A helical minibinder for a Pseudoalteromonas phosphohydrolase

The target is a metal-dependent phosphohydrolase from Pseudoalteromonas, or possibly one domain of it. The site is mostly helical and combines a patch of small and nonpolar side chains with several charged ones.

Target sequence: MMNHFALLAKSLRLAAQYHAQQQRKSDGSPYINHLIEVVDMLVNIAHVQDENELCAAALHDSLEDTEITKEQIANELGICVLEMVQALTDDKTLSLTARRASMLEQLPTKATSVQRIKLADICSNATAIPCGWSNERLTEYFVWLDQVAELCKNASPSLYDEYLKRKASTIK

Starting binder, 79 residues: MPSSSERREENARLRRILRRARGYLRIEHRIVVRELREAEAAGRPERQVQLLRDEVEEYARQYRETQAALREAEREARA

Backbone model:
């Protein structure tokens, strides 16, 4: 890849297009803000240079949440991006809770790039708590996020440290 | 197409996932039941109370489904 920005720019355009009607549950902000934050952390905290990983991060919820097709991702961004997005996409036949359990079971076998994206994802989620949650509900949410972080920590010590900082900021 | 060994490994993985999910559901259901009772005692708006009732029912439904799926997977592992 000779132009590191061309594919990333396309991936962000596609993410904004397909997530245009989606809002973040924590505060109602446009969902694209979450996706941009994840890409930003991969670049500026984890120092990722692989454009395929950045593109996959921009689109990591696209197969789960939008009408974009696997064929479109492969045609626009390539098979490597599609494979990473697929690895980040939950089995929709499972309940939400079973999807979380399945993620924990499968994360240790996933590629380092996938684990790094998941670390950035939980960093973004760690500071995006819906208003009105009880302390007990917040505690159980962070039990889940901690388990993800522990399984992925070797993929990026810097993102793991960022997760811990965000958790501490949120819980205080 | 999957061999007998592959089916056993897939079943073992499914049982692990379902047991973990069952544990999460037990805890989450208890949390939202407590939140519902606190909201009712505090006289919170009915819309908020109804959202909590819906969550309680959803976790209870998922628990029953998860337990049924786990029992089926356990039966298959013994056959």
């Amino acid at each position: 890849m000779m132009n590191h920005f061309a594919l990333l720019a396309k991936s962000l355009r596609l993410a904004a297009q397909y997530h245009a009607q989606q809002q973040r549950k924590s505060d109602g902000s446009p969902y694209i803000n979450h996706l941009i934050e994840v890409v930003d952390m991969l670049v500026n905290i984890a120092h990722v240079q692989d454009e395929n990983e950045l593109c996959a991060a921009a689109l990591h919820d696209s197969l789960e949440d939008t009408e974009i097709t696997k064929e479109q991702i492969a045609n626009e961004l390539g098979i490597c991006v599609l494979e990473m997005v697929q690895a980040l996409t939950d089995d929709k036949t499972l309940s939400l809770t079973a999807r979380r359990a399945s993620m924990l079971e499968q994360l240790p076998t996933k590629a380092t790039s996938v684990q790094r994206i998941k670390l950035a994802d939980i960093c973004s989620n760690a500071t995006a708590i819906p208003c009105g949650w009880s302390n007990e509900r917040l505690t159980e949410y962070f039990v889940w996020l901690d388990q993800v972080a522990e399984l992925c920590k070797n993929a990026s010590p810097s993102l793991y440290d960022e997760y811990l900082k965000r958790k501490a900021s949120t819980i205080k | 197409m999957p061999s007998s060994s592959e089916r056993r490994e897939e079943n073992a993985r499914l049982r692990r996932i379902l047991r973990r999910a069952r544990g999460y559901l037990r805890i989450e259901h208890r949390i939202v039941v407590r939140e519902l009772r606190e909201a009712e005692a505090a006289g919170r708006p009915e819309r908020q109370v109804q959202l909590l009732r819906d969550e309680v029912e959803e976790y209870a439904r998922q628990y029953r489904e998860t337990q049924a799926a786990l029992r089926e997977a356990e039966r298959e592992a013994r056959a």

The binder's first helix supplies most of the starting interface. Its Ile17, Arg20, Ala21, Tyr24 and Leu25 cover the target from Thr97 to Glu105, while its Ile27, Ile31, Arg34 and Glu35 meet the stretch from Ser134 to Glu140. Each variant is made from the working design, the best so far, and compared with it. All structures and outcomes here are computed predictions that no measurement has verified.

1. The model suggests that Ile31→Arg/Tyr59→Asn leaves affinity far lower than before. Binder Ile31 lies against target Glu136, Arg137 and Glu140, whereas Tyr59, on the binder's second helix, has no steady partner. The variant cannot be placed reliably on the target. Arginine might suit the glutamates yet repel Arg137, although either mutation could be responsible.

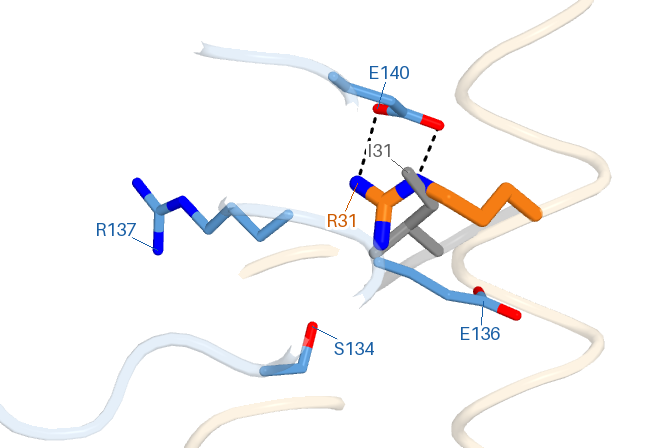
Ile31→Arg beside target Ser134, Glu136, Arg137 and Glu140, with the old side chain gray, the new one orange and target residues blue. Here and below, any dashes link polar atoms that lie close in one sampled model; the text follows the consensus of the predictions, so the two can differ.

2. The short version for Ile17→Tyr/Ala21→Met: much worse predicted binding. Binder Ile17 rests on target Ala101, Ser102 and Glu105, and binder Ala21 on Thr97 and Ala98. Both replacements are larger, and no dependable complex emerges. The helices probably approach too closely here to admit the added bulk.

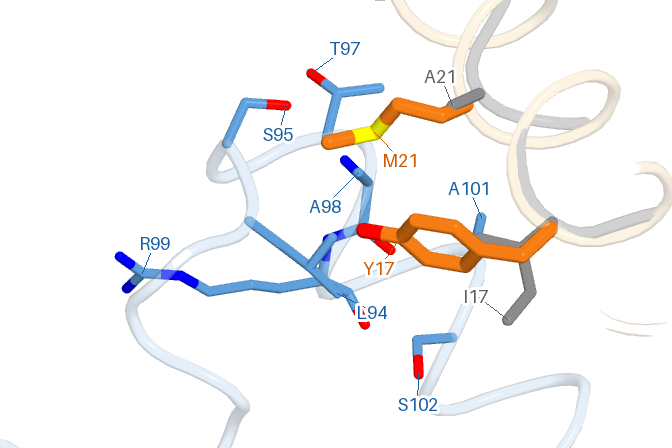
Ile17→Tyr/Ala21→Met laid onto the earlier design's pose, near target Thr97, Ala98, Ala101 and Ser102.

3. Against the target, Arg20→His/Leu52→Pro is predicted to make a far worse binder. Binder Arg20 lies along target Ala101 and Leu104, while binder Leu52 only grazes Arg137. The variant has no clear binding mode. Histidine lacks arginine's reach, and proline may disrupt the second helix because its backbone cannot donate a hydrogen bond.

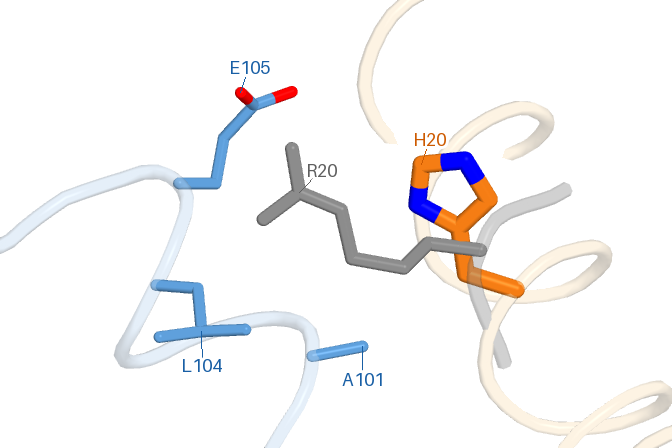
Arg20→His beside target Ala101, Leu104 and Glu105.

4. Summary for Ala21→Gly/Ile31→Leu: a large predicted setback. Glycine removes the methyl group that meets target Thr97 and Ala98 and tends to loosen a helix. Leucine reshapes the side chain facing target Glu136, Arg137 and Glu140. Either change could explain why the binder's position becomes uncertain.

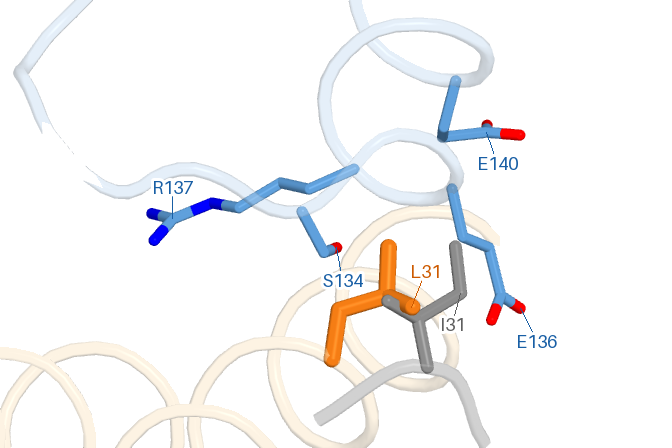
Ile31→Leu beside target Ser134, Glu136, Arg137 and Glu140.

5. The model suggests that Arg16→Glu/Ile27→Gly lowers affinity sharply. Binder Arg16 forms a salt bridge with target Glu105, and binder Ile27 leans on Glu140. No trustworthy arrangement is found for the variant, plausibly because like charges now face each other and glycine offers no side chain for packing.

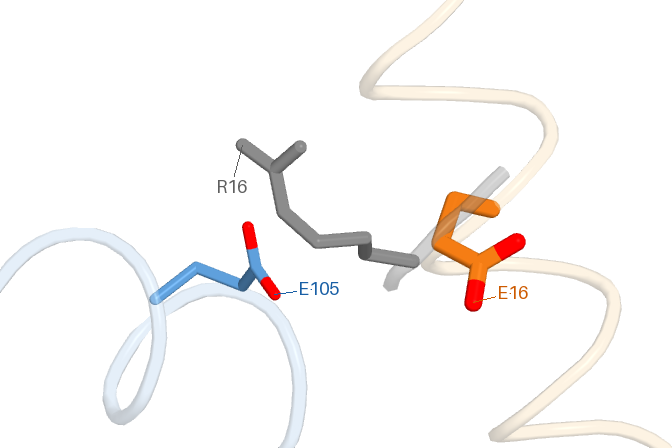
Arg16→Glu beside target Glu105.

6. The short version for Glu35→Gln/Glu58→His: binding is predicted to be far weaker. Binder Glu35 hydrogen-bonds to target Ser134 and pairs with Arg137; binder Glu58 makes no lasting contact. Glutamine can still form hydrogen bonds but has no charge, so loss of the salt bridge may be why the variant finds no settled position. A contribution from the histidine cannot be excluded.

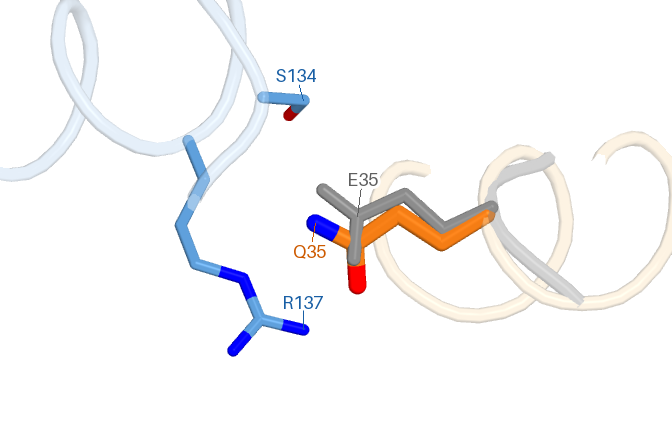
Glu35→Gln laid onto the earlier design's pose, near target Ser134 and Arg137.

7. Against the target, Ile17→Tyr/Gln62→Arg is expected to make a much poorer binder. Tyrosine again replaces the isoleucine next to target Ala101, Ser102 and Glu105, and arginine replaces a glutamine that touches target Ser95 and hydrogen-bonds to Thr97. The new contacts cannot be assigned. The similar result in variant 2 casts suspicion on the tyrosine without isolating it.

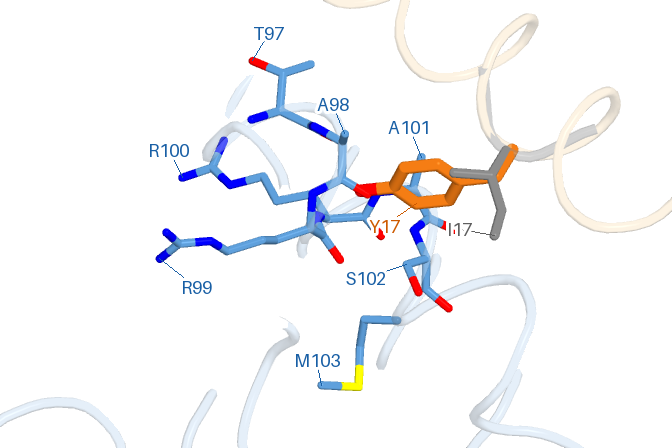
Ile17→Tyr laid onto the earlier design's pose, near target Ala98, Ala101 and Ser102.

8. Summary for Ile17→Asn/Ile31→Arg: a severe setback in predicted binding. One isoleucine serves the patch around target Ala101, the other the patch around Arg137. With both made polar, no convincing complex forms, which suggests that at least one of these places needs a nonpolar surface.

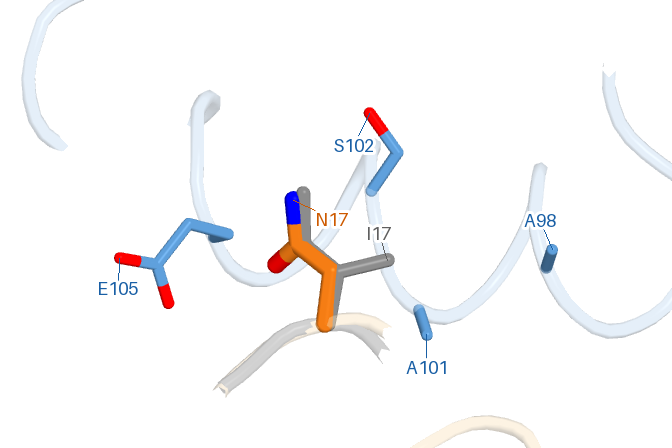
Ile17→Asn laid onto the earlier design's pose, near target Ala98, Ala101, Ser102 and Glu105.

9. The model suggests that Arg16→His/Leu52→Gln leaves affinity much lower. Histidine, shorter and mostly neutral, is a poor substitute in the salt bridge to target Glu105. Binder Leu52 hardly reaches target Arg137, so any harm from glutamine may act through the binder's own fold. The variant's placement is unresolved, and the starting sequence remains the working design.

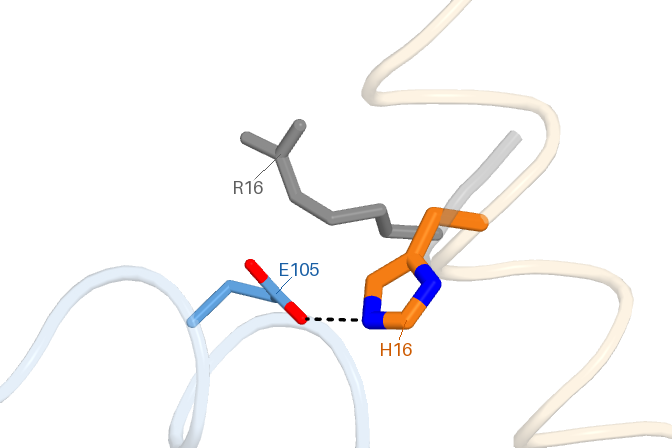
Arg16→His beside target Glu105.

10. The short version for Tyr24→Phe/Ile31→Leu: worse binding is expected. The binder's ring keeps its contacts with target Thr97, Ala101 and Leu104, gives up a hydrogen bond to Gln147 and gains contact with Arg100. Binder Leu31 still meets target Glu136 and Glu140 but no longer Arg137. Either loss might account for the decline, and the pair is not kept.

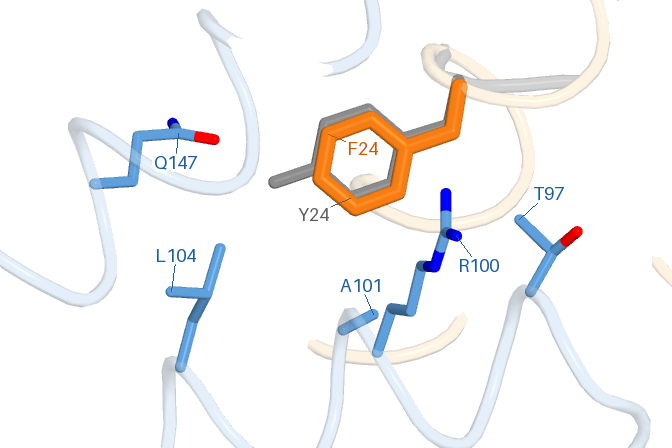
Tyr24→Phe beside target Thr97, Arg100, Ala101, Leu104 and Gln147.

11. Against the target, Arg7→Ala/Tyr24→Phe is predicted to make a better binder. Binder position 7 has no steady contact before or after, and Phe24 again trades target Gln147 for Arg100. Elsewhere, binder Arg20 gains a salt bridge to target Glu105, and binder Gln62 loses its hydrogen bond to Thr97. The tyrosine hydroxyl thus appears dispensable, which points to Leu31 as the liability in variant 10, though helix-favoring Ala7 may also help here. Both mutations enter the working design.

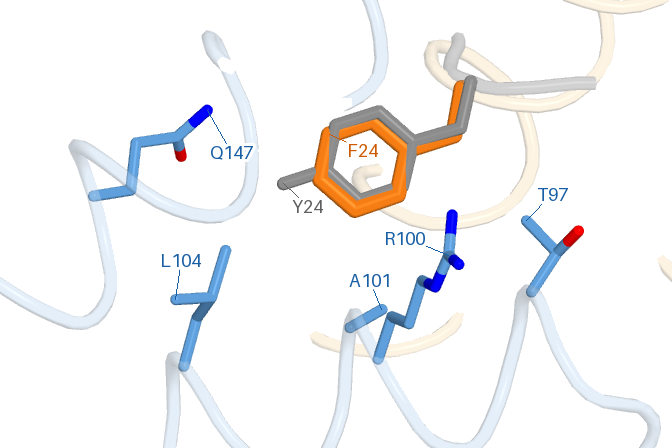
Tyr24→Phe among target Thr97, Arg100, Ala101, Leu104 and Gln147.

12. Summary for Leu25→Ala/Glu55→Met: a predicted improvement. Alanine retains leucine's contact with target Thr97, while methionine gives up a salt bridge and merely brushes target Arg137. Binder Glu28 now pairs with that arginine, binder Tyr59 reaches Thr97, and binder Gln62 recovers its hydrogen bond. The smaller residue may let the helices settle differently as the salt bridge passes to the first helix. Both mutations are carried forward.

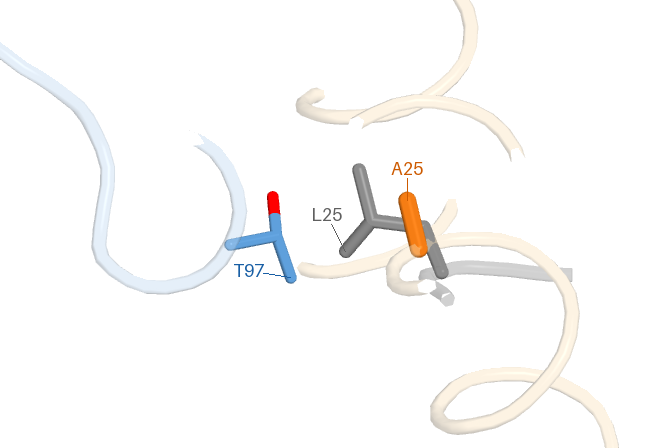
Leu25→Ala beside target Thr97.

13. The model suggests that Leu51→Gln/Gln62→Thr leaves affinity higher than before. Neither residue at binder position 51 engages the target steadily. Binder Thr62 only skims target Ser95 and Thr97, without glutamine's hydrogen bond, and binder Tyr59 loses contact with Thr97. These contacts do not explain the gain. The variant becomes the working design.

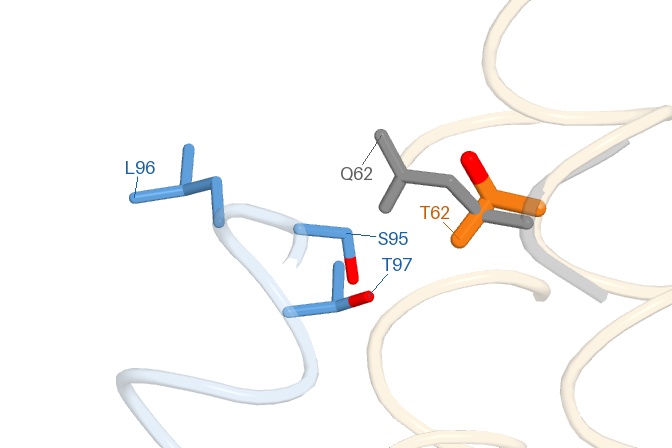
Gln62→Thr beside target Ser95, Leu96 and Thr97.

14. The short version for Phe24→Tyr/Glu35→Gln: much worse modelled binding. In the working design, Phe24 contacts target Trp144 as well as Thr97, Arg100, Ala101 and Leu104, and binder Glu35 still holds Ser134 and Arg137. The variant has no well-defined position. Since tyrosine is accommodated in the starting design and glutamine also appears in variant 6, the lost charge is the likelier cause.

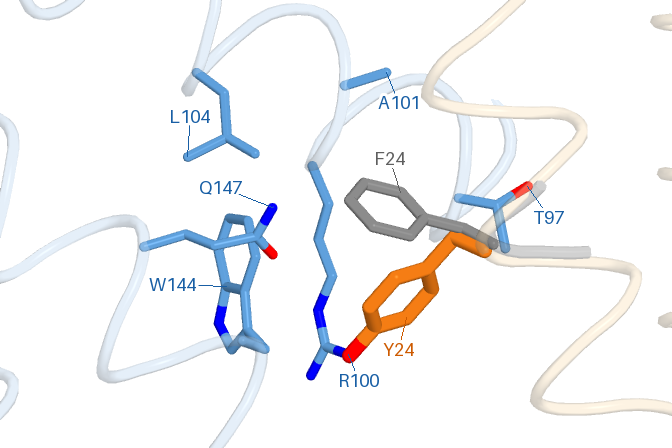
Phe24→Tyr laid onto the earlier design's pose, near target Thr97, Arg100, Leu104, Trp144 and Gln147.

15. Against the target, Ala25→Ser/Glu35→Ser is expected to make a far weaker binder. One serine adds a hydroxyl where alanine meets target Thr97; the other is uncharged and probably too short to replace glutamate at target Ser134 and Arg137. No reliable complex results, again consistent with a need for the carboxylate, although Ser25 may add to the harm.

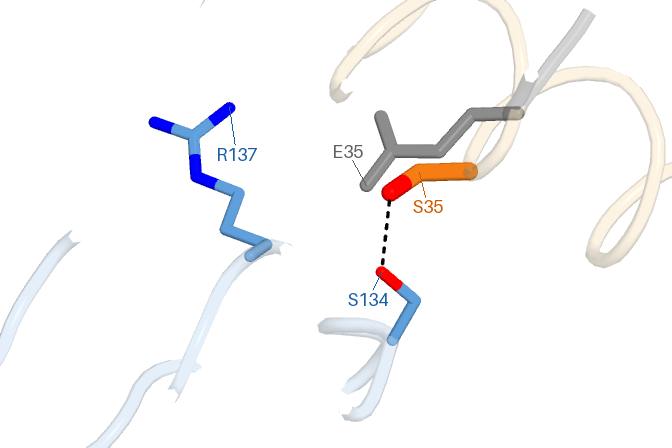
Glu35→Ser beside target Ser134 and Arg137.

16. Summary for Phe24→Asn/Glu28→Arg: a major predicted setback. Asparagine removes the ring that sits among target Thr97, Arg100, Ala101, Leu104 and Trp144, and arginine reverses the charge facing target Arg137. The binder can no longer be located with any certainty, probably through lost packing, repulsion or both.

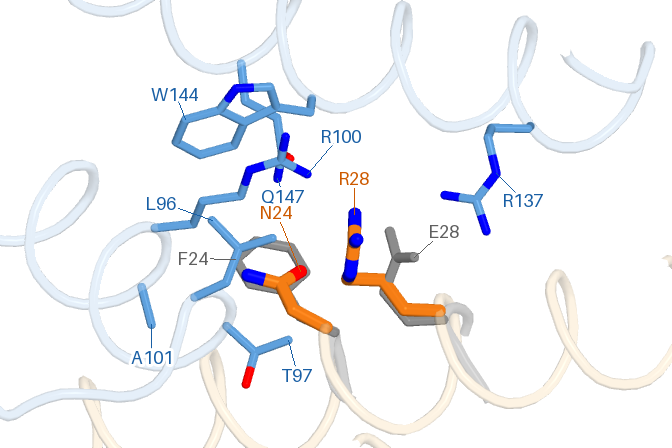
Phe24→Asn/Glu28→Arg beside target Thr97, Arg100, Ala101, Arg137 and Trp144.

The best design overall is variant 13, which carries Arg7→Ala/Tyr24→Phe/Leu25→Ala/Leu51→Gln/Glu55→Met/Gln62→Thr and is predicted to bind far better than the start.

Final sequence: MPSSSEAREENARLRRILRRARGFARIEHRIVVRELREAEAAGRPERQVQQLRDMVEEYARTYRETQAALREAEREARA

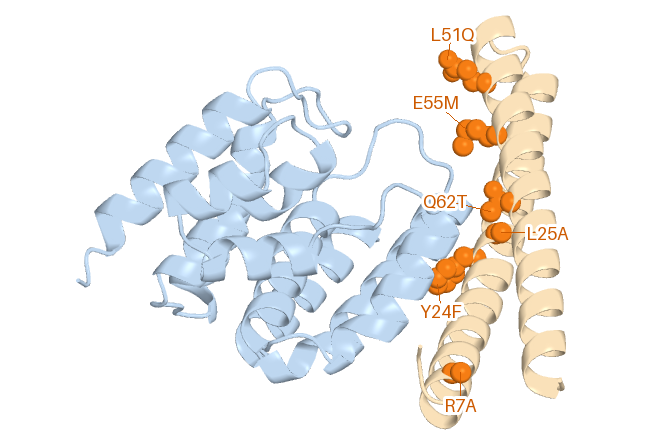
The final complex, with the target pale blue, the binder pale orange and side chains that differ from the start as orange spheres.

The predictions favor a binder that spans both parts of the site with one helix. Toward the target's Thr97 to Glu105 stretch, they favor isoleucine at binder position 17, a long arginine at 20, small alanines at 21 and 25, and an aromatic ring at 24, where phenylalanine also reaches target Trp144. Binder Arg16 supplies the positive partner for target Glu105, with binder Arg13 alongside.

Toward the charged stretch, they favor isoleucines at binder positions 27 and 31 amid complementary charges. In the final model, binder Glu28 and Glu35 pair with target Arg137, binder Arg30 with Glu136 and Glu140, and binder Arg34 with Glu136; the last two arginines are not varied here. Direct polar contacts from the second helix appear dispensable.

Because the mutations come in pairs, individual preferences remain inferences. Within that limit, the predictions argue against added bulk at binder positions 17 and 21, polar replacements for Ile17, Phe24 or Ile31, and even leucine at 31. They also disfavor removing the charge at 16 or 35, reversing it at 16 or 28, and putting glycine or proline at the helical positions tried.